Replacement trials on a minibinder against a uroporphyrinogen III synthase domain protein

The target was the tetrapyrrole biosynthesis uroporphyrinogen III synthase domain-containing protein from leotiomyceta.

Target sequence: MSSTTPDVPVLLLKTKSIPADGYQEIFAGWNNYLPTFLPVLEHRFREDALTWLKDVTSGGGFGFNETVEAPDRYGGIIFTSQRAVEAFTSIVESLDPRTRNELLPEAFPLYVVGPATARGLRSLGLKCQIIGEETGNGAALSAFMLDHYNRLPTSQTVRQDRKLPLLFLVGEVRRDIIPKSLQSPDLSQEARIGVHEVVIYETCEMASFHIDFARALEENIASEAMEQWVVVFSPQGCKAMLNCLGWLDETGRYRSEVPEASPLTTFIATIGPTTRDYLVSEFGFEPHVSAEKPSPEGIYAAIENYRNTNSETQL
Starting binder sequence: MSYEEDLKALKAFLKKEGLSYSNMEYEDVIAFFESQGYKVDPEALEDEGFDLDALIDVALWYLRKYGR

All structures below were modelled, and whether each change helped or hurt binding was computed, not confirmed by any measurement.

1. The mutant E17Q + E25A, built on the starting design as the first reference, was predicted to impair binding strongly. Glu17 in the binder's first helix had lain against target Arg175 in a salt bridge, and Glu25, in the loop after it, had paired with target Arg83 while touching Ser81. The model found no dependable placement for the mutant, so its new contacts could not be read. A likely reason is charge: Gln is neutral and Ala has no polar side chain, so neither can form a salt bridge with Arg. The reference stayed the starting design.

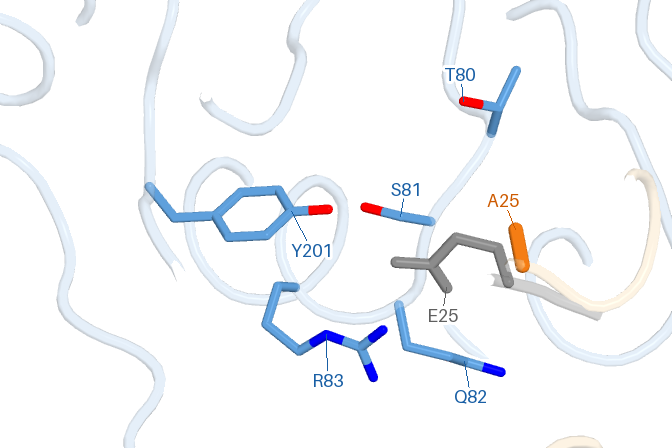
E25A near target Ser81 and Arg83, with the old side chain in gray, the new one in orange and the target in blue, the variant being laid onto the earlier design's pose. Only one of the repeated predictions is pictured each time, with dashes for its possible hydrogen bonds; some don't hold up in repeat predictions, and the text doesn't count them.

2. The mutant Y3R + E48N was predicted to bind much more weakly than the reference. Tyr3, near the start of helix 1, had rested on target Pro273 and hydrogen-bonded to Thr274, at both its backbone and side chain, and to Asp277. Glu48 in helix 3 had formed a salt bridge with target Lys293. No reliable pose emerged for the mutant. Arg could in principle attract Asp277, so the loss may owe more to the missing aromatic ring or to the neutral Asn48; the pair cannot be separated. The reference was kept.

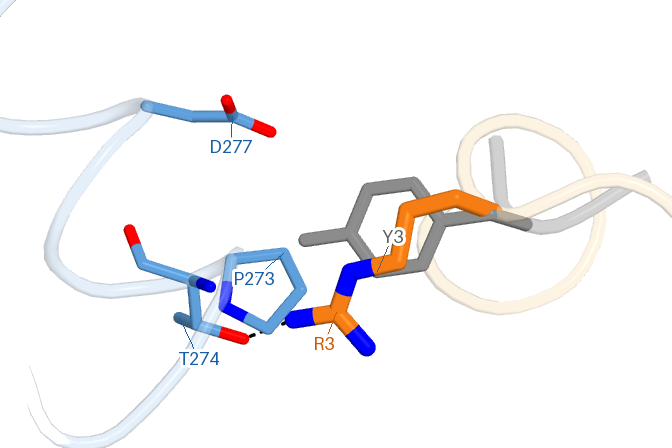
Y3R near target Pro273, Thr274 and Asp277.

3. For the mutant E46D + D57E, a strong impairment of binding was predicted. Both replacements kept a negative charge and changed only side-chain length. Glu46 in helix 3 had touched target Pro115 and paired with Arg119. Asp57 in helix 4 had lain against Ile271, Gly272 and Thr274, its side chain hydrogen-bonding to the backbone and side chains of Thr274 and Thr275. The mutant's placement was too uncertain to interpret. Perhaps the acids' reach mattered as well as their charge, but which replacement did the harm was unclear. The reference did not change.

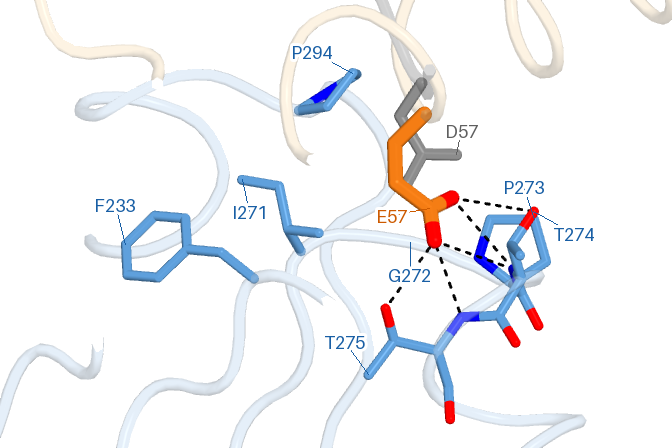
D57E near target Ile271, Gly272, Thr274 and Thr275.

4. The mutant N23T + E46K was predicted to be far worse at binding than the reference. Asn23, in the loop between the first two helices, had touched target Val173, while Glu46 had made its salt bridge with target Arg119. The model gave no trustworthy pose for the mutant. The plainest inference is repulsion, since Lys46 would bring a positive charge towards a positive Arg, though N23T was never tested alone. The starting design remained the reference.

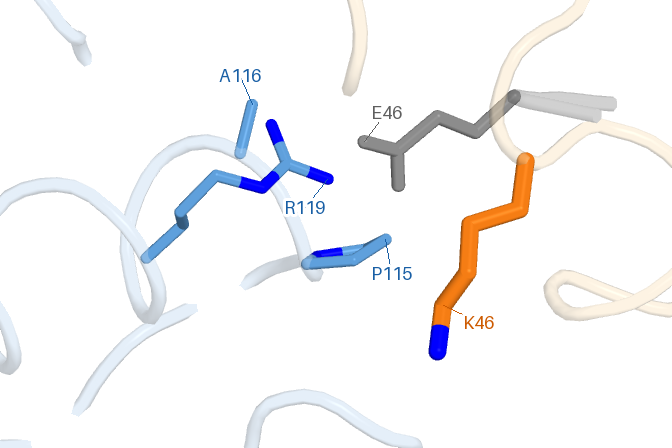
E46K near target Pro115, Ala116 and Arg119.

5. The mutant E48Q + D51H was predicted to impair binding, though less severely than the mutants before it. This time the pose could be read. Gln48 only brushed target Lys293, where Glu48 had held a salt bridge. In the loop after helix 3, residue 51 moved its contact from target Tyr23 to Lys14. The lost charge pairing at Lys293 probably contributed, but the share due to His51 could not be told apart. The reference was retained.

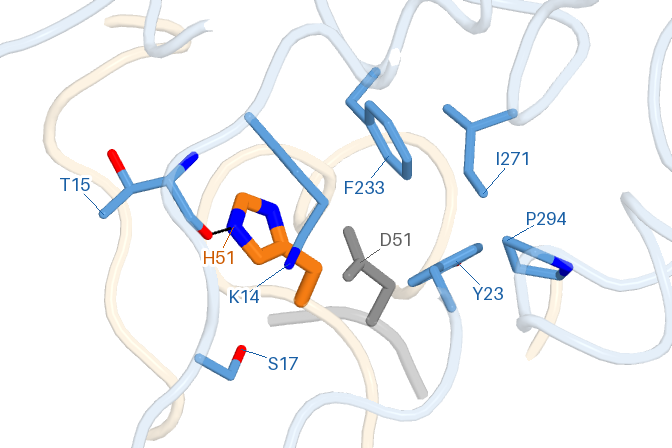
D51H near target Lys14 and Tyr23.

6. The mutant P42K + V58Y was predicted to weaken binding greatly. Pro42, in helix 3, had sat against target Pro115 and Gly136, and Val58, in helix 4, against target Pro294. Both were compact, nonpolar contacts. With no dependable placement for the mutant, what replaced them is unknown. Lys is long and charged and Tyr is much bulkier than Val, so a poor fit in one or both places is a reasonable inference. The reference stood.

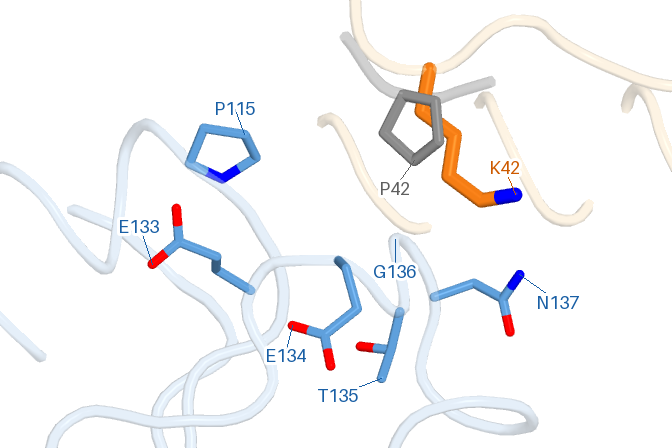
P42K near target Pro115, Gly136 and Asn137.

7. The mutant F13I + I56L was predicted to impair binding by a large margin. Phe13 in helix 1 had no steady contact with the target, whereas Ile56 in helix 4 had touched target Thr274. The mutant's pose was not reliable enough to show new contacts. Ile and Leu are equally greasy and equal in size, so the contacts do not explain so large a drop; Phe13 may have supported the binder's own fold. The reference was not replaced.

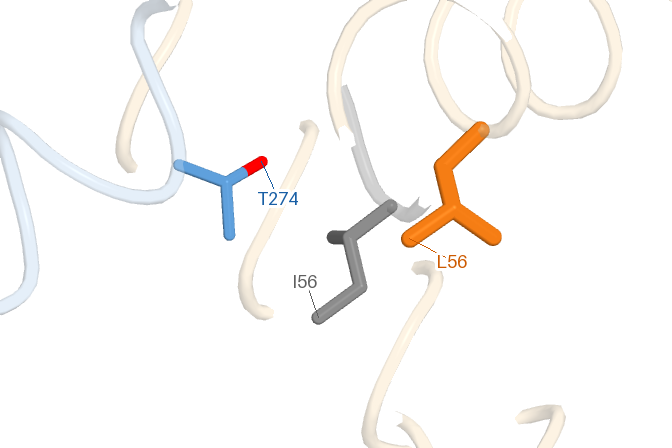
I56L near target Thr274, the variant being laid onto the earlier design's pose.

8. The mutant E25A + D57Y was predicted to bind far more poorly than the reference. Glu25 had supplied the salt bridge to target Arg83, and Asp57 the hydrogen bonds to target Thr274 and Thr275. No confident arrangement was found for the mutant. Ala25 cannot pair with Arg83, and Tyr57 puts a large ring where a small acid had fitted, so both replacements could plausibly have done harm. The starting design was still the reference.

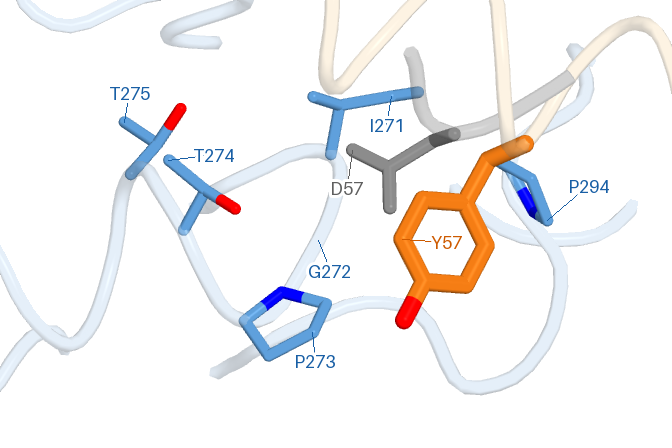
D57Y near target Ile271, Gly272, Thr274 and Thr275.

9. The mutant E48V + L60H was predicted to impair binding severely. Glu48 had formed the salt bridge with target Lys293, while Leu60, in helix 4, had only grazed target Thr274. The modelled placement of the mutant could not be trusted. Val has no charge to offer Lys293, which probably mattered, but L60H was changed at the same time and its share is unknown. The reference carried over unchanged.

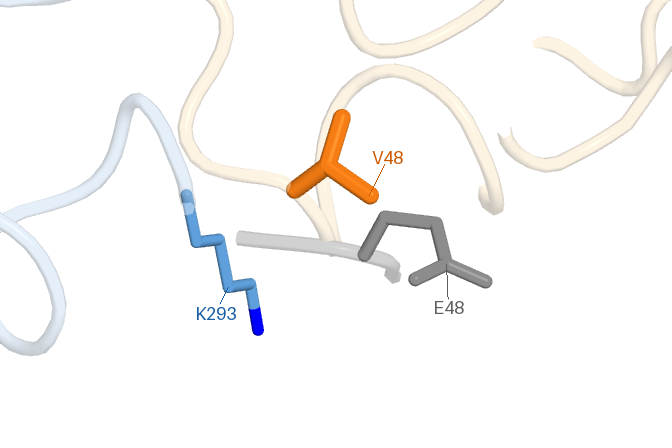
E48V near target Lys293.

10. The mutant Y3F + L52E was predicted to improve binding, and it became the new reference. Phe3 kept the contact with target Pro273 but gave up Tyr3's hydrogen bonds to Thr274 and Asp277. Leu52, in the loop before helix 4, had made no steady target contact; Glu52 formed a salt bridge with target Arg83. Elsewhere, binder Leu7 now touched Thr274 and Asp277, and the Asp53 side chain hydrogen-bonded to the backbone of target Thr15. The new charge pair may have outweighed the lost hydrogen bonds, although neither replacement was tested alone.

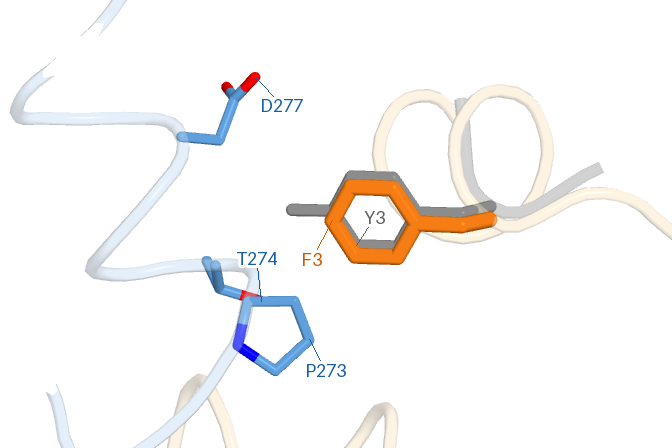
Y3F near target Pro273, Thr274 and Asp277.

11. The mutant S22A + D53E was predicted to improve binding over the reference from trial 10, and so took its place. In the loop after helix 1, Ala22 kept Ser22's contact with target Leu41. In the loop before helix 4, Glu53 kept the hydrogen bond to the backbone of target Thr15 and also lay against Lys14. A hydrogen bond between binder Glu25 and target Tyr201 was lost. A nonpolar Ala suits Leu41, and a longer acid suits Lys14, so either could have helped; the gain cannot be divided between them.

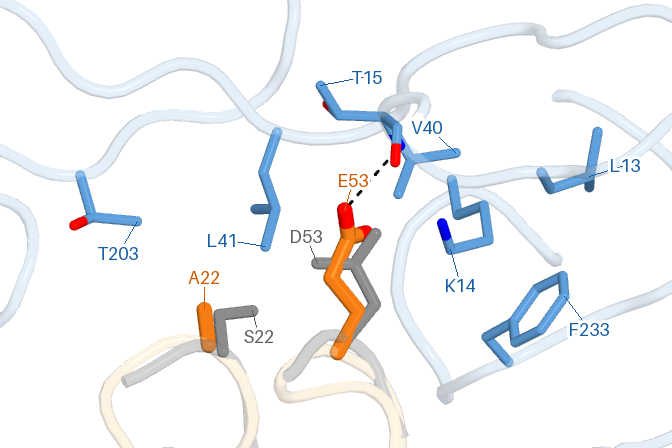
S22A and D53E near target Lys14, Thr15 and Leu41.

12. The mutant N23S + D57E was predicted to impair binding relative to the reference from trial 11. Ser23 still touched target Val173. Glu57 kept every hydrogen bond to Thr274 and Thr275 and reached further, to Pro273 and Pro294. Nearby, however, binder Ala54 lost its contact with target Ile271, and Ile56 lost Pro235 and Thr274. The longer acid may have disturbed these neighbours, an inference that N23S leaves open. The trial 11 design remained the reference.

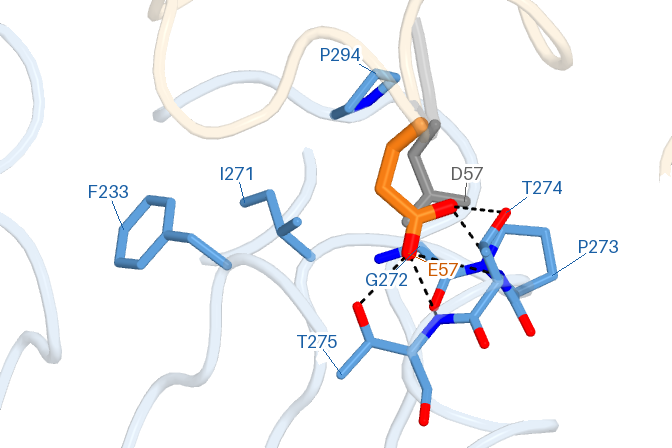
D57E near target Ile271, Pro273, Thr274 and Pro294.

13. The mutant F50Y + D57E was predicted to bind much less well than the reference. Phe50, in the loop after helix 3, had lain against target Lys293 and Pro294; Tyr50 had no steady target contact. Glu57 again kept its hydrogen bonds to Thr274 and Thr275. Binder Glu25 lost its salt bridge with target Arg83, and Ala22 its contact with Leu41, while new hydrogen bonds to target Tyr201, His43 and Thr15 did not make up the difference. The added hydroxyl may have suited this nonpolar contact poorly, though the two replacements were not separated. The reference held.

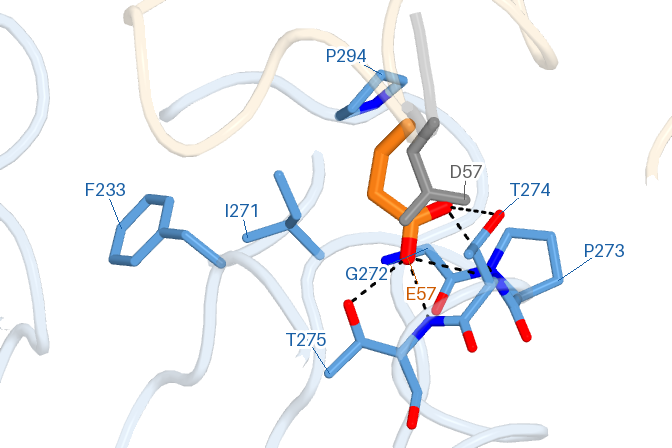
D57E, from the mutant that also carried F50Y, near target Ile271, Thr274, Thr275 and Pro294.

14. The mutant N23S + W61Y was predicted to impair binding. Ser23 kept the contact with target Val173. Tyr61, near the end of helix 4, still lay against target Lys293 and Pro294 but lost the hydrogen bond that the Trp61 side chain had made to the backbone of Glu292. In helix 3, contact with target Pro115 passed from Pro42 to Glu43. The lost hydrogen bond and Tyr's smaller ring probably played a part, with some doubt because N23S came too. The reference stayed in place.

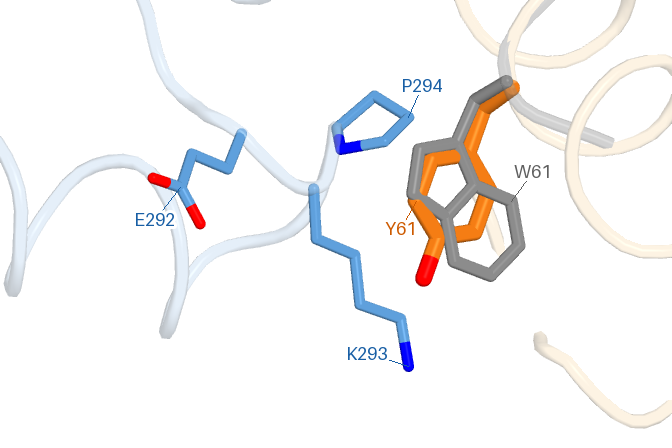
W61Y near target Glu292, Lys293 and Pro294.

15. The mutant Y21T + D57N was predicted to bind far worse than the reference. Tyr21, in the loop after helix 1, had rested on target Pro235, and Asp57 had held its hydrogen bonds to Thr274 and Thr275. The model offered no dependable pose. Thr lacks the aromatic surface that Tyr laid on proline, and Asn lacks Asp's charge; either loss might have counted. The reference was left as it was.

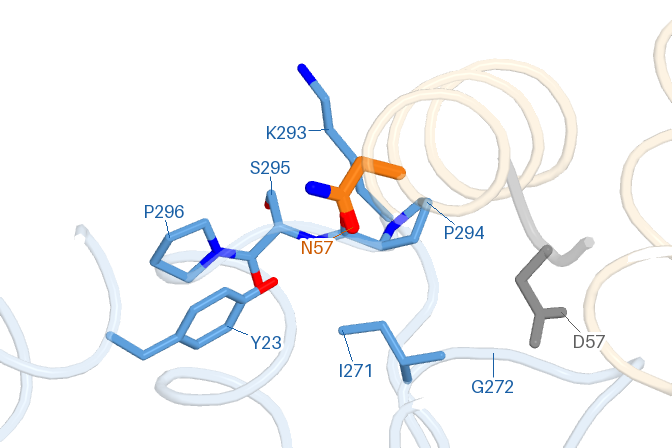
D57N near target Ile271, Gly272 and Pro294, the variant being laid onto the earlier design's pose.

16. The mutant N23D + D57E was predicted to impair binding strongly. Asp23 still touched target Val173, and Glu57 again kept its hydrogen bonds to Thr274 and Thr275 while adding a contact with Pro294. Binder Val58 lost its contact with Pro294, and Glu25 a hydrogen bond to target Ser81. Trial 12 differed only in having Ser at position 23 and fell less far, so Asp appeared the poorer choice there beside Glu57. A charged group may suit Val173 badly. The reference was not displaced.

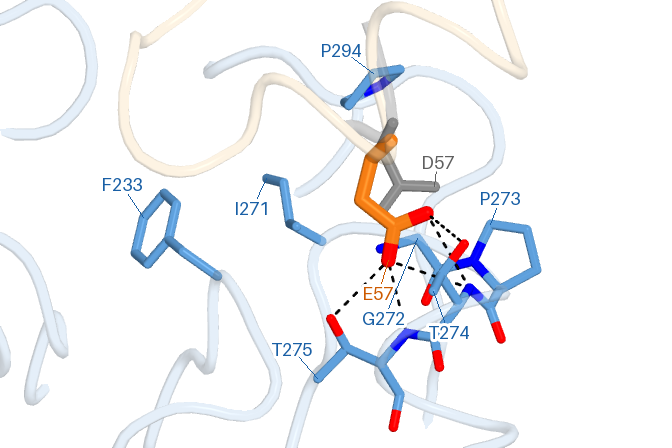
D57E, from the mutant that also carried N23D, near target Ile271, Thr274, Thr275 and Pro294.

The overall best was the mutant from trial 11, carrying Y3F + S22A + L52E + D53E, with predicted binding far better than that of the starting design.

Final binder sequence: MSFEEDLKALKAFLKKEGLSYANMEYEDVIAFFESQGYKVDPEALEDEGFDEEALIDVALWYLRKYGR

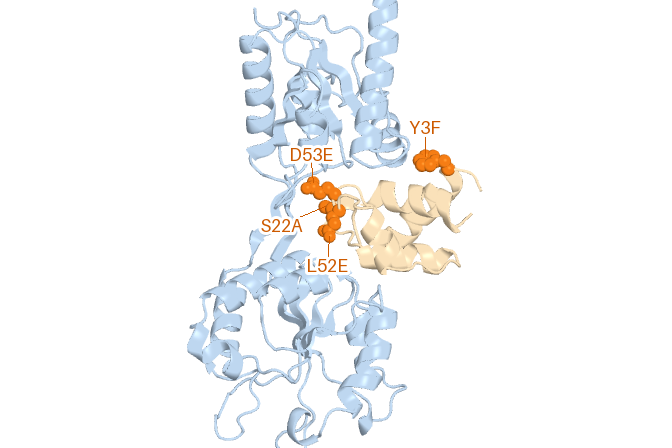
The whole final complex, with the target in pale blue, the binder in pale orange and the side chains that differ from the start as orange spheres.

What this target wants from a binder

The predictions favor acids facing the target's basic residues. In the final model, Glu17, Glu27 and Asp28 paired with target Arg175, Glu25 and Glu52 with Arg83, Glu46 with Arg119, and Glu48 with Lys293. Every neutral replacement tried at 17, 25 or 48 was in a mutant that fell. At 46, both Lys and the shorter Asp did too, so length may matter there as well as charge. Glu53, beside Lys14 and Thr15, was in a mutant that improved.

At position 57, the predictions favor keeping Asp against Thr274 and Thr275. Mutants with Glu, Asn or Tyr there all fell, and Glu did so even when its hydrogen bonds survived, so counting hydrogen bonds is not enough.

Aromatic side chains look best kept where they meet the target's prolines: Phe3 at Pro273, Tyr21 at Pro235, and Phe50 and Trp61 at Pro294. Smaller nonpolar residues served at Pro42, Val58 and Ala22. Asn23 is also best left alone, since Thr, Ser and Asp all appeared in weaker mutants.

What to avoid, on these predictions, is positive charge near Arg119, loss of acids facing Arg or Lys, and bulk at positions 57 and 58. Nearly all these lessons come from paired replacements, so testing each one singly would be the natural check.